The target is a NUDIX domain-containing protein from Streptomycetaceae.

Target sequence: MIPPKPRTPRQAARTVVRDPLGAVFLLRYDNEEVGPHWALPGGGLDPGESPREGARRELREETGWSDLEPGPLLCTWTHDFTRAAVPVRQHEHVYLADAPGPRRELGPDAATDHLADGILGWRWWTPEELRRTDEEIWPPRLHDLLDGWSPGDRPADLGYVPVRGGSDIVG

Starting binder sequence: SRFERMRQQVRAVLRELAGMPEGRERPEAMAEALRARGFTAEVLREFLEVNGPMKNPKLYRELRTVLELIAEME

Here is the predicted structure of the unmutated complex.
């Protein structure tokens, strides 16, 4: 029995951007380890960043929206994946930002920056679409998280949440 | 921050080369453009360590080829 490879710990931070009608902004990814999925704007922290600082930076880098700030912490969660042959255990902080207007377009340079970040597209998802979809959404059950959350609530500690591609078992 | 500036410079090079098809000539053009912006092999190696392959493994692999080219020019 070969012991599992140790996972490289990684910290990431993300932001749920929600419009006044409850639609959520998601980014499209497709990679060889996980396959196609949708994720929140965000990513790994730079050295010395707090999770909130990282979420702010990633939001601005990935959307071009400089007027939005991460608000309350909605949840934390941990998941495993392998990317480019590197097994990772990623702990995520997820913040909420309420956008003041309907479903915004991205800034003019965002598409080129998306190419560098491996982002293949974006869309706004209604609460009904999130509830009904069988597509892979990160974090899983995002609709349930948002539906159960009210201002003043403590952040949800979701713990370890298995996702596609997170298996350590080889052979 | 320094890491944000490095990412901005890499993105600028990608915008400059957006019309160039992927292939043999693209890594050489990237090496020239990054050198013009002050990237030594050491600086690009640091960029790759901080940013890693996590978001874009394909770009990561291309930039590792670029690192070898820059190192050869030094």

Every structure and binding outcome here comes from prediction, and none has been measured.

Is it correct to say that the binder substitution R7->K gives a design that outperforms the starting one?

Prediction: No, it is expected to underperform by a wide margin. In the binder's first helix, R7 forms salt bridges with target D46 and E61, despite the like charge of target R57 nearby. With K7, the binder has no reliable placement on the target. Lysine keeps the charge, so arginine's reach and broad guanidinium group are probably what let it span both acids. The starting design remains the template, the best so far and the one on which substitutions are made.

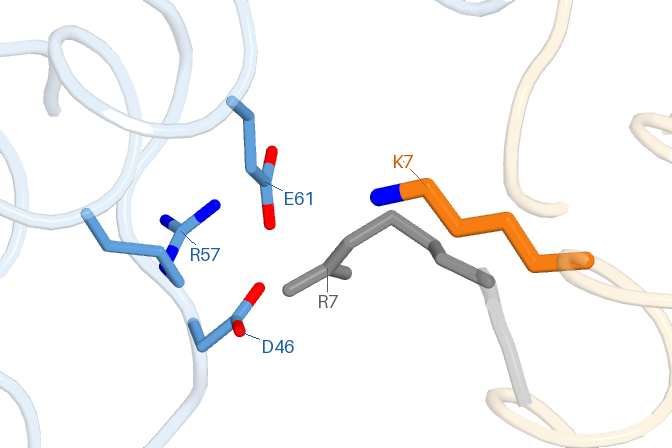
Binder R7->K beside target D46, R57 and E61, with the old side chain gray, the new one orange and target residues blue. Each close-up shows one of several predicted models, with close polar atoms joined by dashes; some don't hold up in repeat predictions, and the text doesn't count them.

What is your verdict on F3->Y with M20->L: tighter, looser or the same binding?

Prediction: Much looser. Binder F3, in the first helix, rests against target D46 and P47, while the binder's loop residue M20 has no lasting contact. The new design finds no convincing pose. F3 is the natural suspect because it touches the target, but this pair cannot separate the two effects.

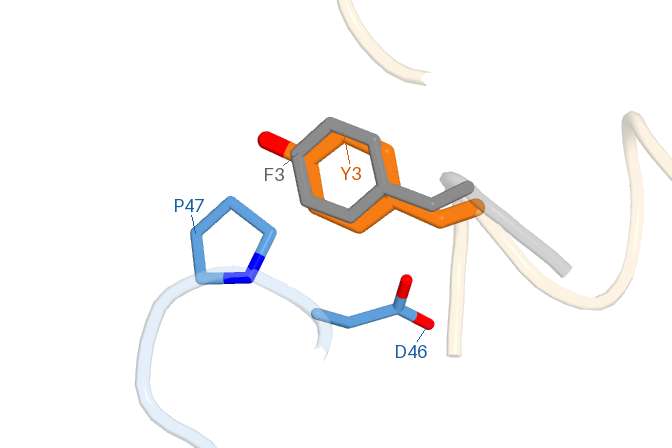
Binder F3->Y beside target D46 and P47.

Would you expect P53->H to destabilise the complex?

Prediction: Yes, the complex is likely to be severely destabilised. P53 lies in the loop between the binder's third and fourth helices and leans on target A84. With histidine there, the binding mode becomes uncertain. Proline's rigid ring may hold this loop in a shape that a larger, more flexible residue cannot maintain.

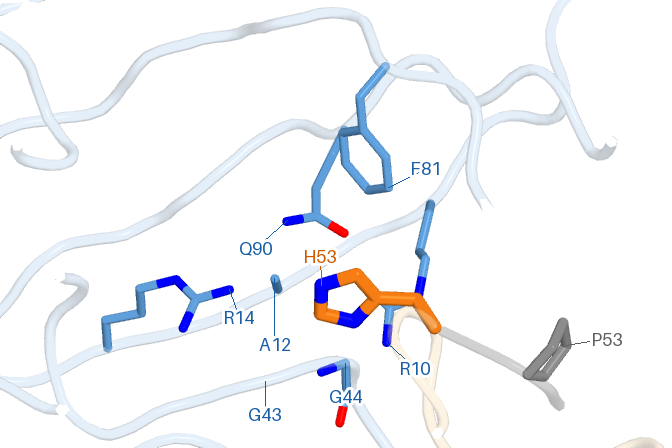
Binder P53->H laid onto the template's pose, among target residues including R10, F81 and Q90.

Is it true that F3->K with R61->N would leave binding unaffected?

Prediction: No, modelled binding drops steeply. The binder gives up the ring that covers target D46 and P47, and no dependable pose remains. Binder R61, in the fourth helix, only grazes target E32 in this template. Lysine is plausibly a poor replacement for a flat ring against proline, although neither substitution is tested alone.

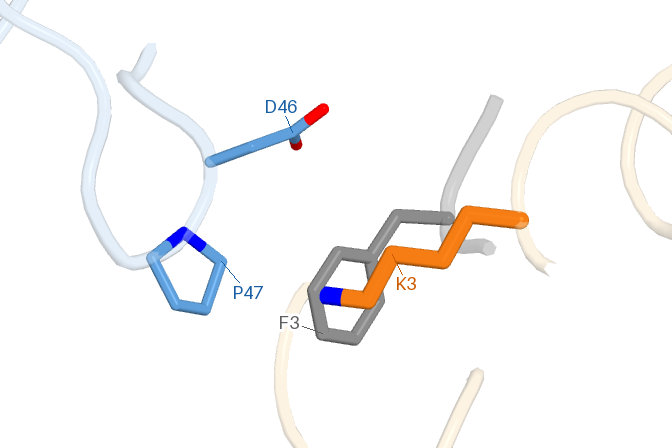
Binder F3->K laid onto the template's pose, near target D46 and P47.

Should we expect S1->Y, E4->W and R11->H together to boost binding?

Prediction: No, expect a large decline. At the binder's tip, S1 brushes target D46. In its first helix, E4 lies against target R57, and R11 forms salt bridges with target E61 and D117 while touching D113. The new design cannot be placed with confidence. Losing those bridges could explain this, as could the bulk of the added aromatic rings.

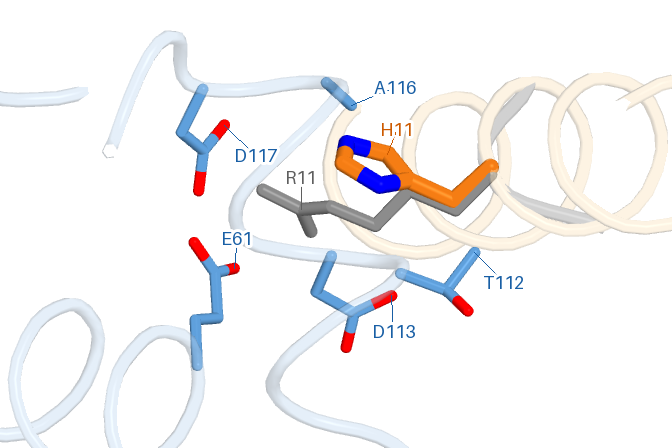
Binder R11->H laid onto the template's pose, near target E61, T112, D113, A116 and D117.

Is it correct to say that the Q8->K design outperforms the template?

Prediction: No, its computed performance is on par. Position 8 is in the binder's first helix, but neither glutamine nor lysine holds a contact there. The extra positive charge apparently finds no partner, and the template stays as it is.

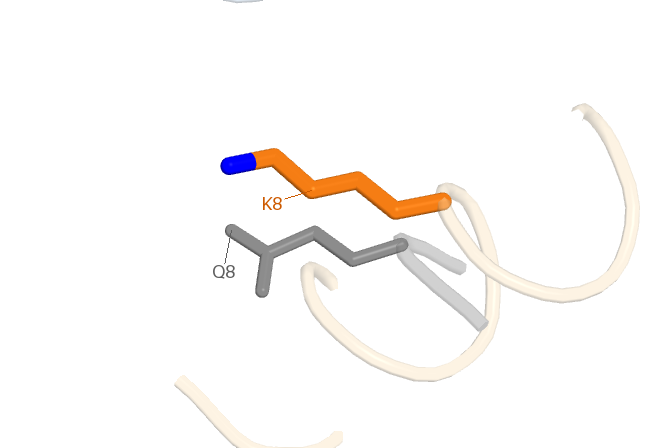
Binder Q8->K, with no target residue close enough to draw.

How would you call M6->Q, Q8->K and P27->S together: tighter, looser or the same?

Prediction: Tighter, and this design becomes the template. Binder positions 6 and 8, in the first helix, and 27, in the second, make no persistent target contact before or after. Elsewhere, binder R11 gains contact with target A116, binder L14 with target L115, and binder P53 with target V86. Meanwhile, target R83 loses its hydrogen bonds to the backbone of binder M54 and K55, and its contact with binder P57. The benefit seems indirect. Q8->K alone makes no clear difference, which points to the other substitutions or to the combination.

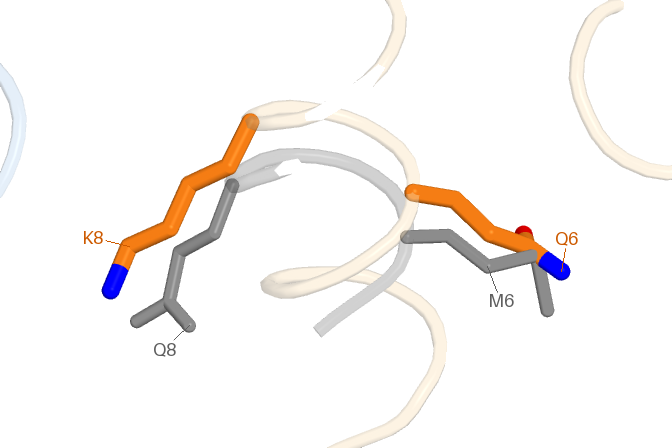
Binder M6->Q and Q8->K, with no target residue close enough to draw.

Would you expect L44->M to make the complex less stable?

Prediction: Yes, probably far less stable. Neither side chain at this position in the binder's third helix engages the target. Yet binder L14 loses target L115 and A116, and binder R11 also loses A116, while binder R15 picks up target D109. Replacing branched leucine may alter the binder's own packing and shift its first helix.

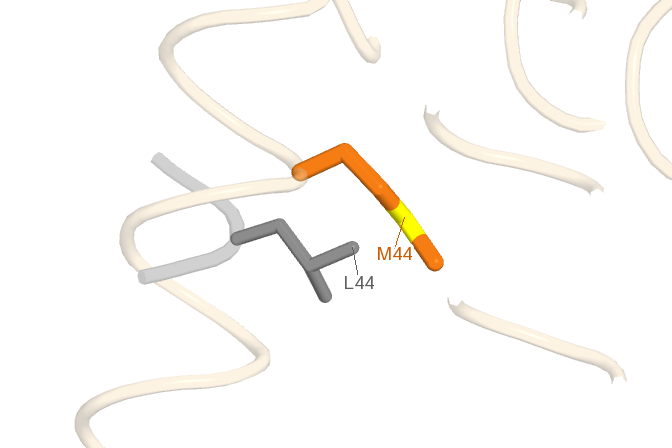
Binder L44->M, with no target residue near enough to show.

Is it true that binding would be indifferent to P57->Y with R61->Y?

Prediction: No, binding is expected to drop. Both sit in the binder's fourth helix. In the current template, P57 touches target N31 and E33, while R61 forms salt bridges with target E32 and E33 and touches A84. Afterwards, binder Y57 hydrogen-bonds to target E32 and lies against R83, and binder Y61 hydrogen-bonds to the backbone of target A84. However, the recently gained contacts with target A116, L115 and V86 disappear. The new hydrogen bonds apparently do not repay the wider rearrangement.

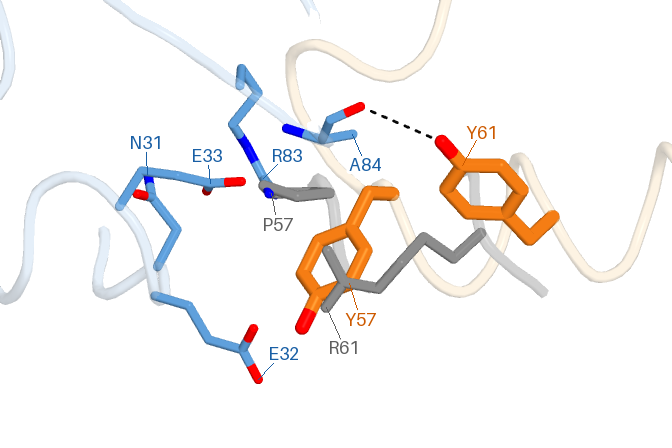
Binder P57->Y and R61->Y beside target N31, E32, E33, R83 and A84.

Should we expect a boost from E4->D, R7->Y and R11->K?

Prediction: No, expect a steep decline. In the template's first helix, E4 touches target R57 and pairs with target R60, R7 bridges target D46 and E61, and R11 bridges target E61 and D117. With all three replaced, no trustworthy pose emerges. Removing both arginines from this acidic patch is a likely cause, consistent with R7->K, though the individual costs are unknown.

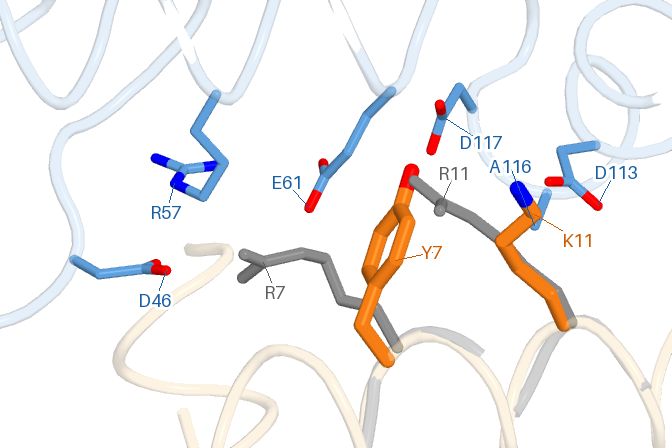
Binder R11->K and R7->Y laid onto the template's pose, near target residues including D46, E61 and D117.

Is it fair to say that the M54->V design binds better than the template?

Prediction: No, it is predicted to bind far worse. From the binder's loop, M54 reaches among target R10, F81, R83 and V88. Valine leaves the binder without a settled position. It is also hydrophobic, but short and branched near the backbone, so this site seems to need methionine's length and flexibility.

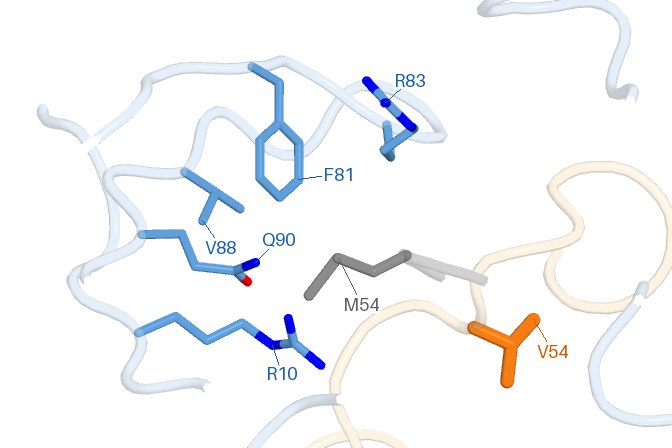
Binder M54->V laid onto the template's pose, among target R10, F81, R83, V88 and Q90.

Tighter, looser or the same: what is your verdict on R26->K, M54->P and R61->A?

Prediction: Far looser. Binder R26, in the second helix, has no regular target partner, but M54 fills the site around target F81, and binder R61 pairs with target E32 and E33. The new design has no credible pose. Proline both shortens the side chain at 54 and constrains the loop, which would fit the valine result, but the other substitutions may contribute.

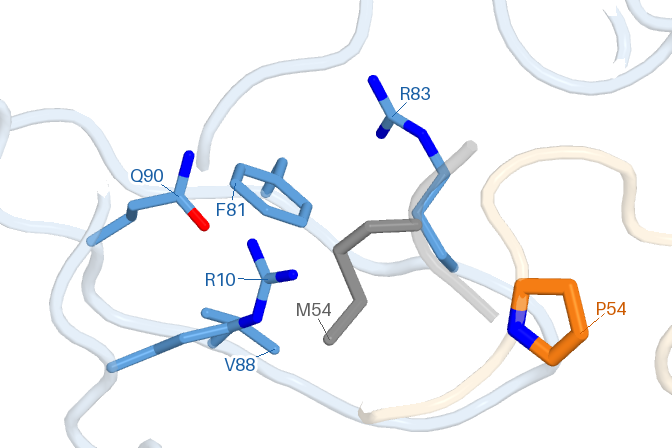
Binder M54->P laid onto the template's pose, among target R10, F81, R83, V88 and Q90.

Would you expect R11->H on its own to destabilise the complex?

Prediction: Yes, a large loss of stability is likely. Binder H11 still touches target D113, but arginine's salt bridges to target E61 and D117 and its contact with A116 are gone. Binder M54 also loses target R10, and a new salt bridge from binder R15 to target D109 does not make up the difference. Histidine, shorter and mostly uncharged, presumably cannot satisfy these acids. This isolates a cost that the earlier triple substitution only suggests.

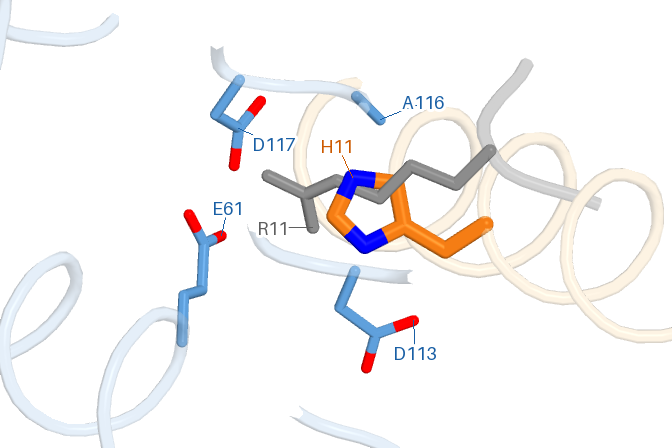
Binder R11->H beside target E61, D113, A116 and D117.

Is it true that F3->Y alone would leave binding unaffected?

Prediction: No, computed binding falls sharply. Binder Y3 lies against target D46 and P47 just as phenylalanine does, so the local contacts do not explain the loss. Farther away, some contacts form and others break, including that of binder M54 with target F81. Perhaps the added hydroxyl is awkward to accommodate and nudges the whole binder.

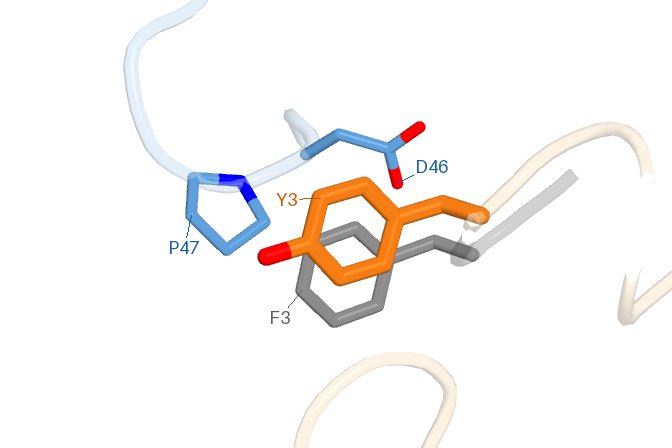
Binder F3->Y as a single substitution, beside target D46 and P47.

Should we expect R61->L with R64->K to boost binding?

Prediction: Yes, a boost is likely, and both substitutions enter the template. In the binder's fourth helix, L61 keeps the contact with target A84 but gives up the salt bridges to target E32 and E33. Binder P57 also loses target E33, and binder position 64 has no stable contact with either side chain. Those bridges thus appear dispensable, perhaps because water competes for the charges, while leucine suits a nonpolar alanine. The credit belongs to the pair.

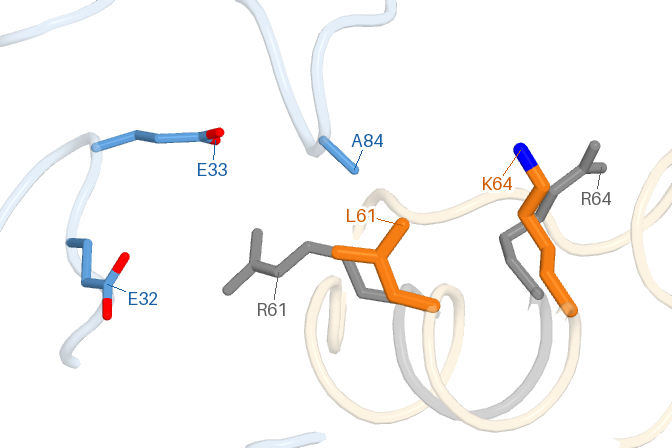
Binder R61->L and R64->K, shown with target E32, E33 and A84.

Is it correct to say that a design with A18->M and N56->T outperforms the template?

Prediction: No, it is expected to fall far short. Both are binder loop positions. M18 settles against target L115, which alanine only skims. But N56 hydrogen-bonds to the backbone of target L115 and A116, whereas T56 merely grazes target G118. Binder L14 also loses target L115, and binder K55 loses its hydrogen bond to target G42. Threonine probably cannot reproduce the amide's geometry, and methionine may crowd L14 aside.

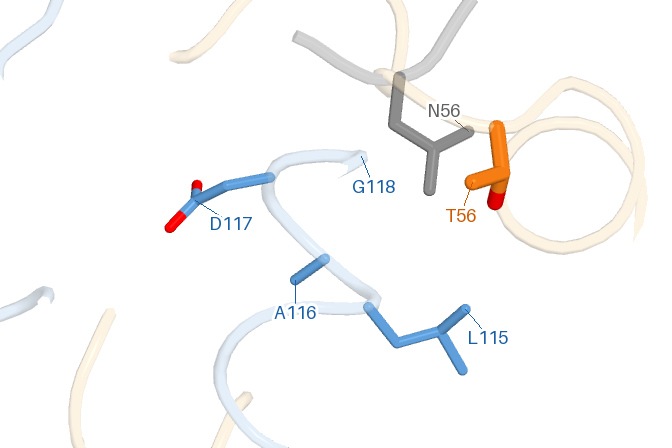
Binder N56->T beside target L115, A116, D117 and G118.

What is your verdict on L14->V: tighter, looser or the same binding?

Prediction: Tighter, so V14 joins the template. In the binder's first helix, valine touches target L115 and A116 just as leucine does, and binder P57 regains contact with target E33. The unchanged local contacts offer little explanation, but a smaller hydrophobic side chain may let the helix seat more comfortably.

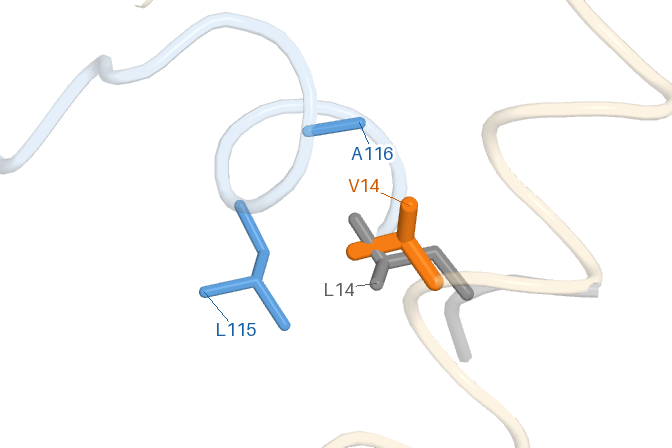
Binder L14->V beside target L115 and A116.

Would you expect K55->H with L61->I to destabilise the complex?

Prediction: Yes, the complex is likely destabilised. From the binder's loop, K55 forms salt bridges with target E58 and E62, hydrogen-bonds to the backbone of G42 and touches D117. H55 trades all of this for contact with target Y29. Binder I61 keeps leucine's contact with target A84, so losing lysine's charge and reach is the likelier cause, though it is not isolated.

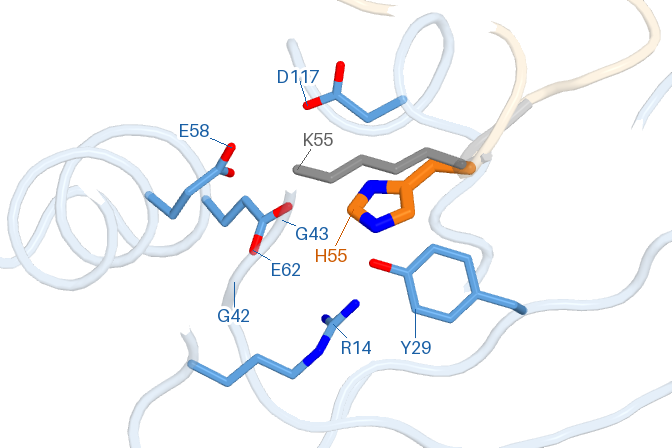
Binder K55->H among target residues including Y29, G42, E58, E62 and D117.

The best design overall carries M6->Q, Q8->K, L14->V, P27->S, R61->L and R64->K, and it is predicted to bind far better than the starting design, with a confidently modelled interface.

Final binder sequence: SRFERQRKQVRAVVRELAGMPEGRERSEAMAEALRARGFTAEVLREFLEVNGPMKNPKLYLELKTVLELIAEME

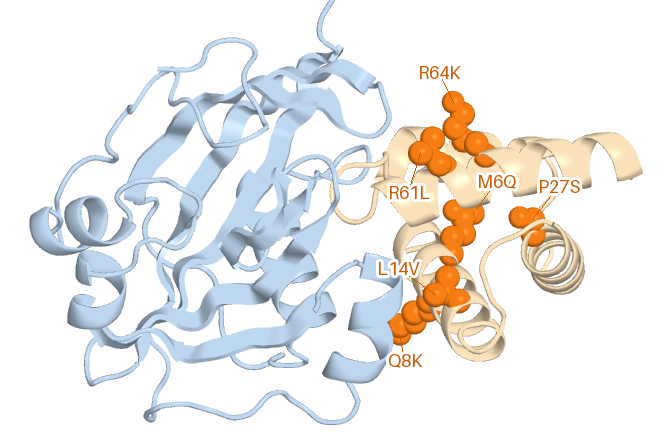
The whole final complex, with the target pale blue, the binder pale orange and side chains that differ from the start as orange spheres.

What, then, does this target want from a binder? Along the first helix, the predictions favor arginines at binder positions 7 and 11 to span target D46, E61 and D117, and phenylalanine at 3 against target D46 and P47. They prefer compact valine to leucine at binder position 14, against target L115 and A116.

In the binder's loop, they favor proline at 53 and a long, flexible hydrophobic methionine at 54, reaching target F81 and V88. On the weaker evidence of combined substitutions, they also favor lysine at 55 for target E58 and E62, asparagine at 56 for the backbone of target L115 and A116, and, in the fourth helix, leucine at 61 beside target A84.

The predictions argue against shortening or neutralising the side chains that reach the acids around target E61, and against placing tyrosines at both binder positions 57 and 61. They also warn against assuming that a similar residue is a safe one: R7->K, F3->Y and L44->M each carry a large predicted cost, even though binder L44 has no steady hold on the target.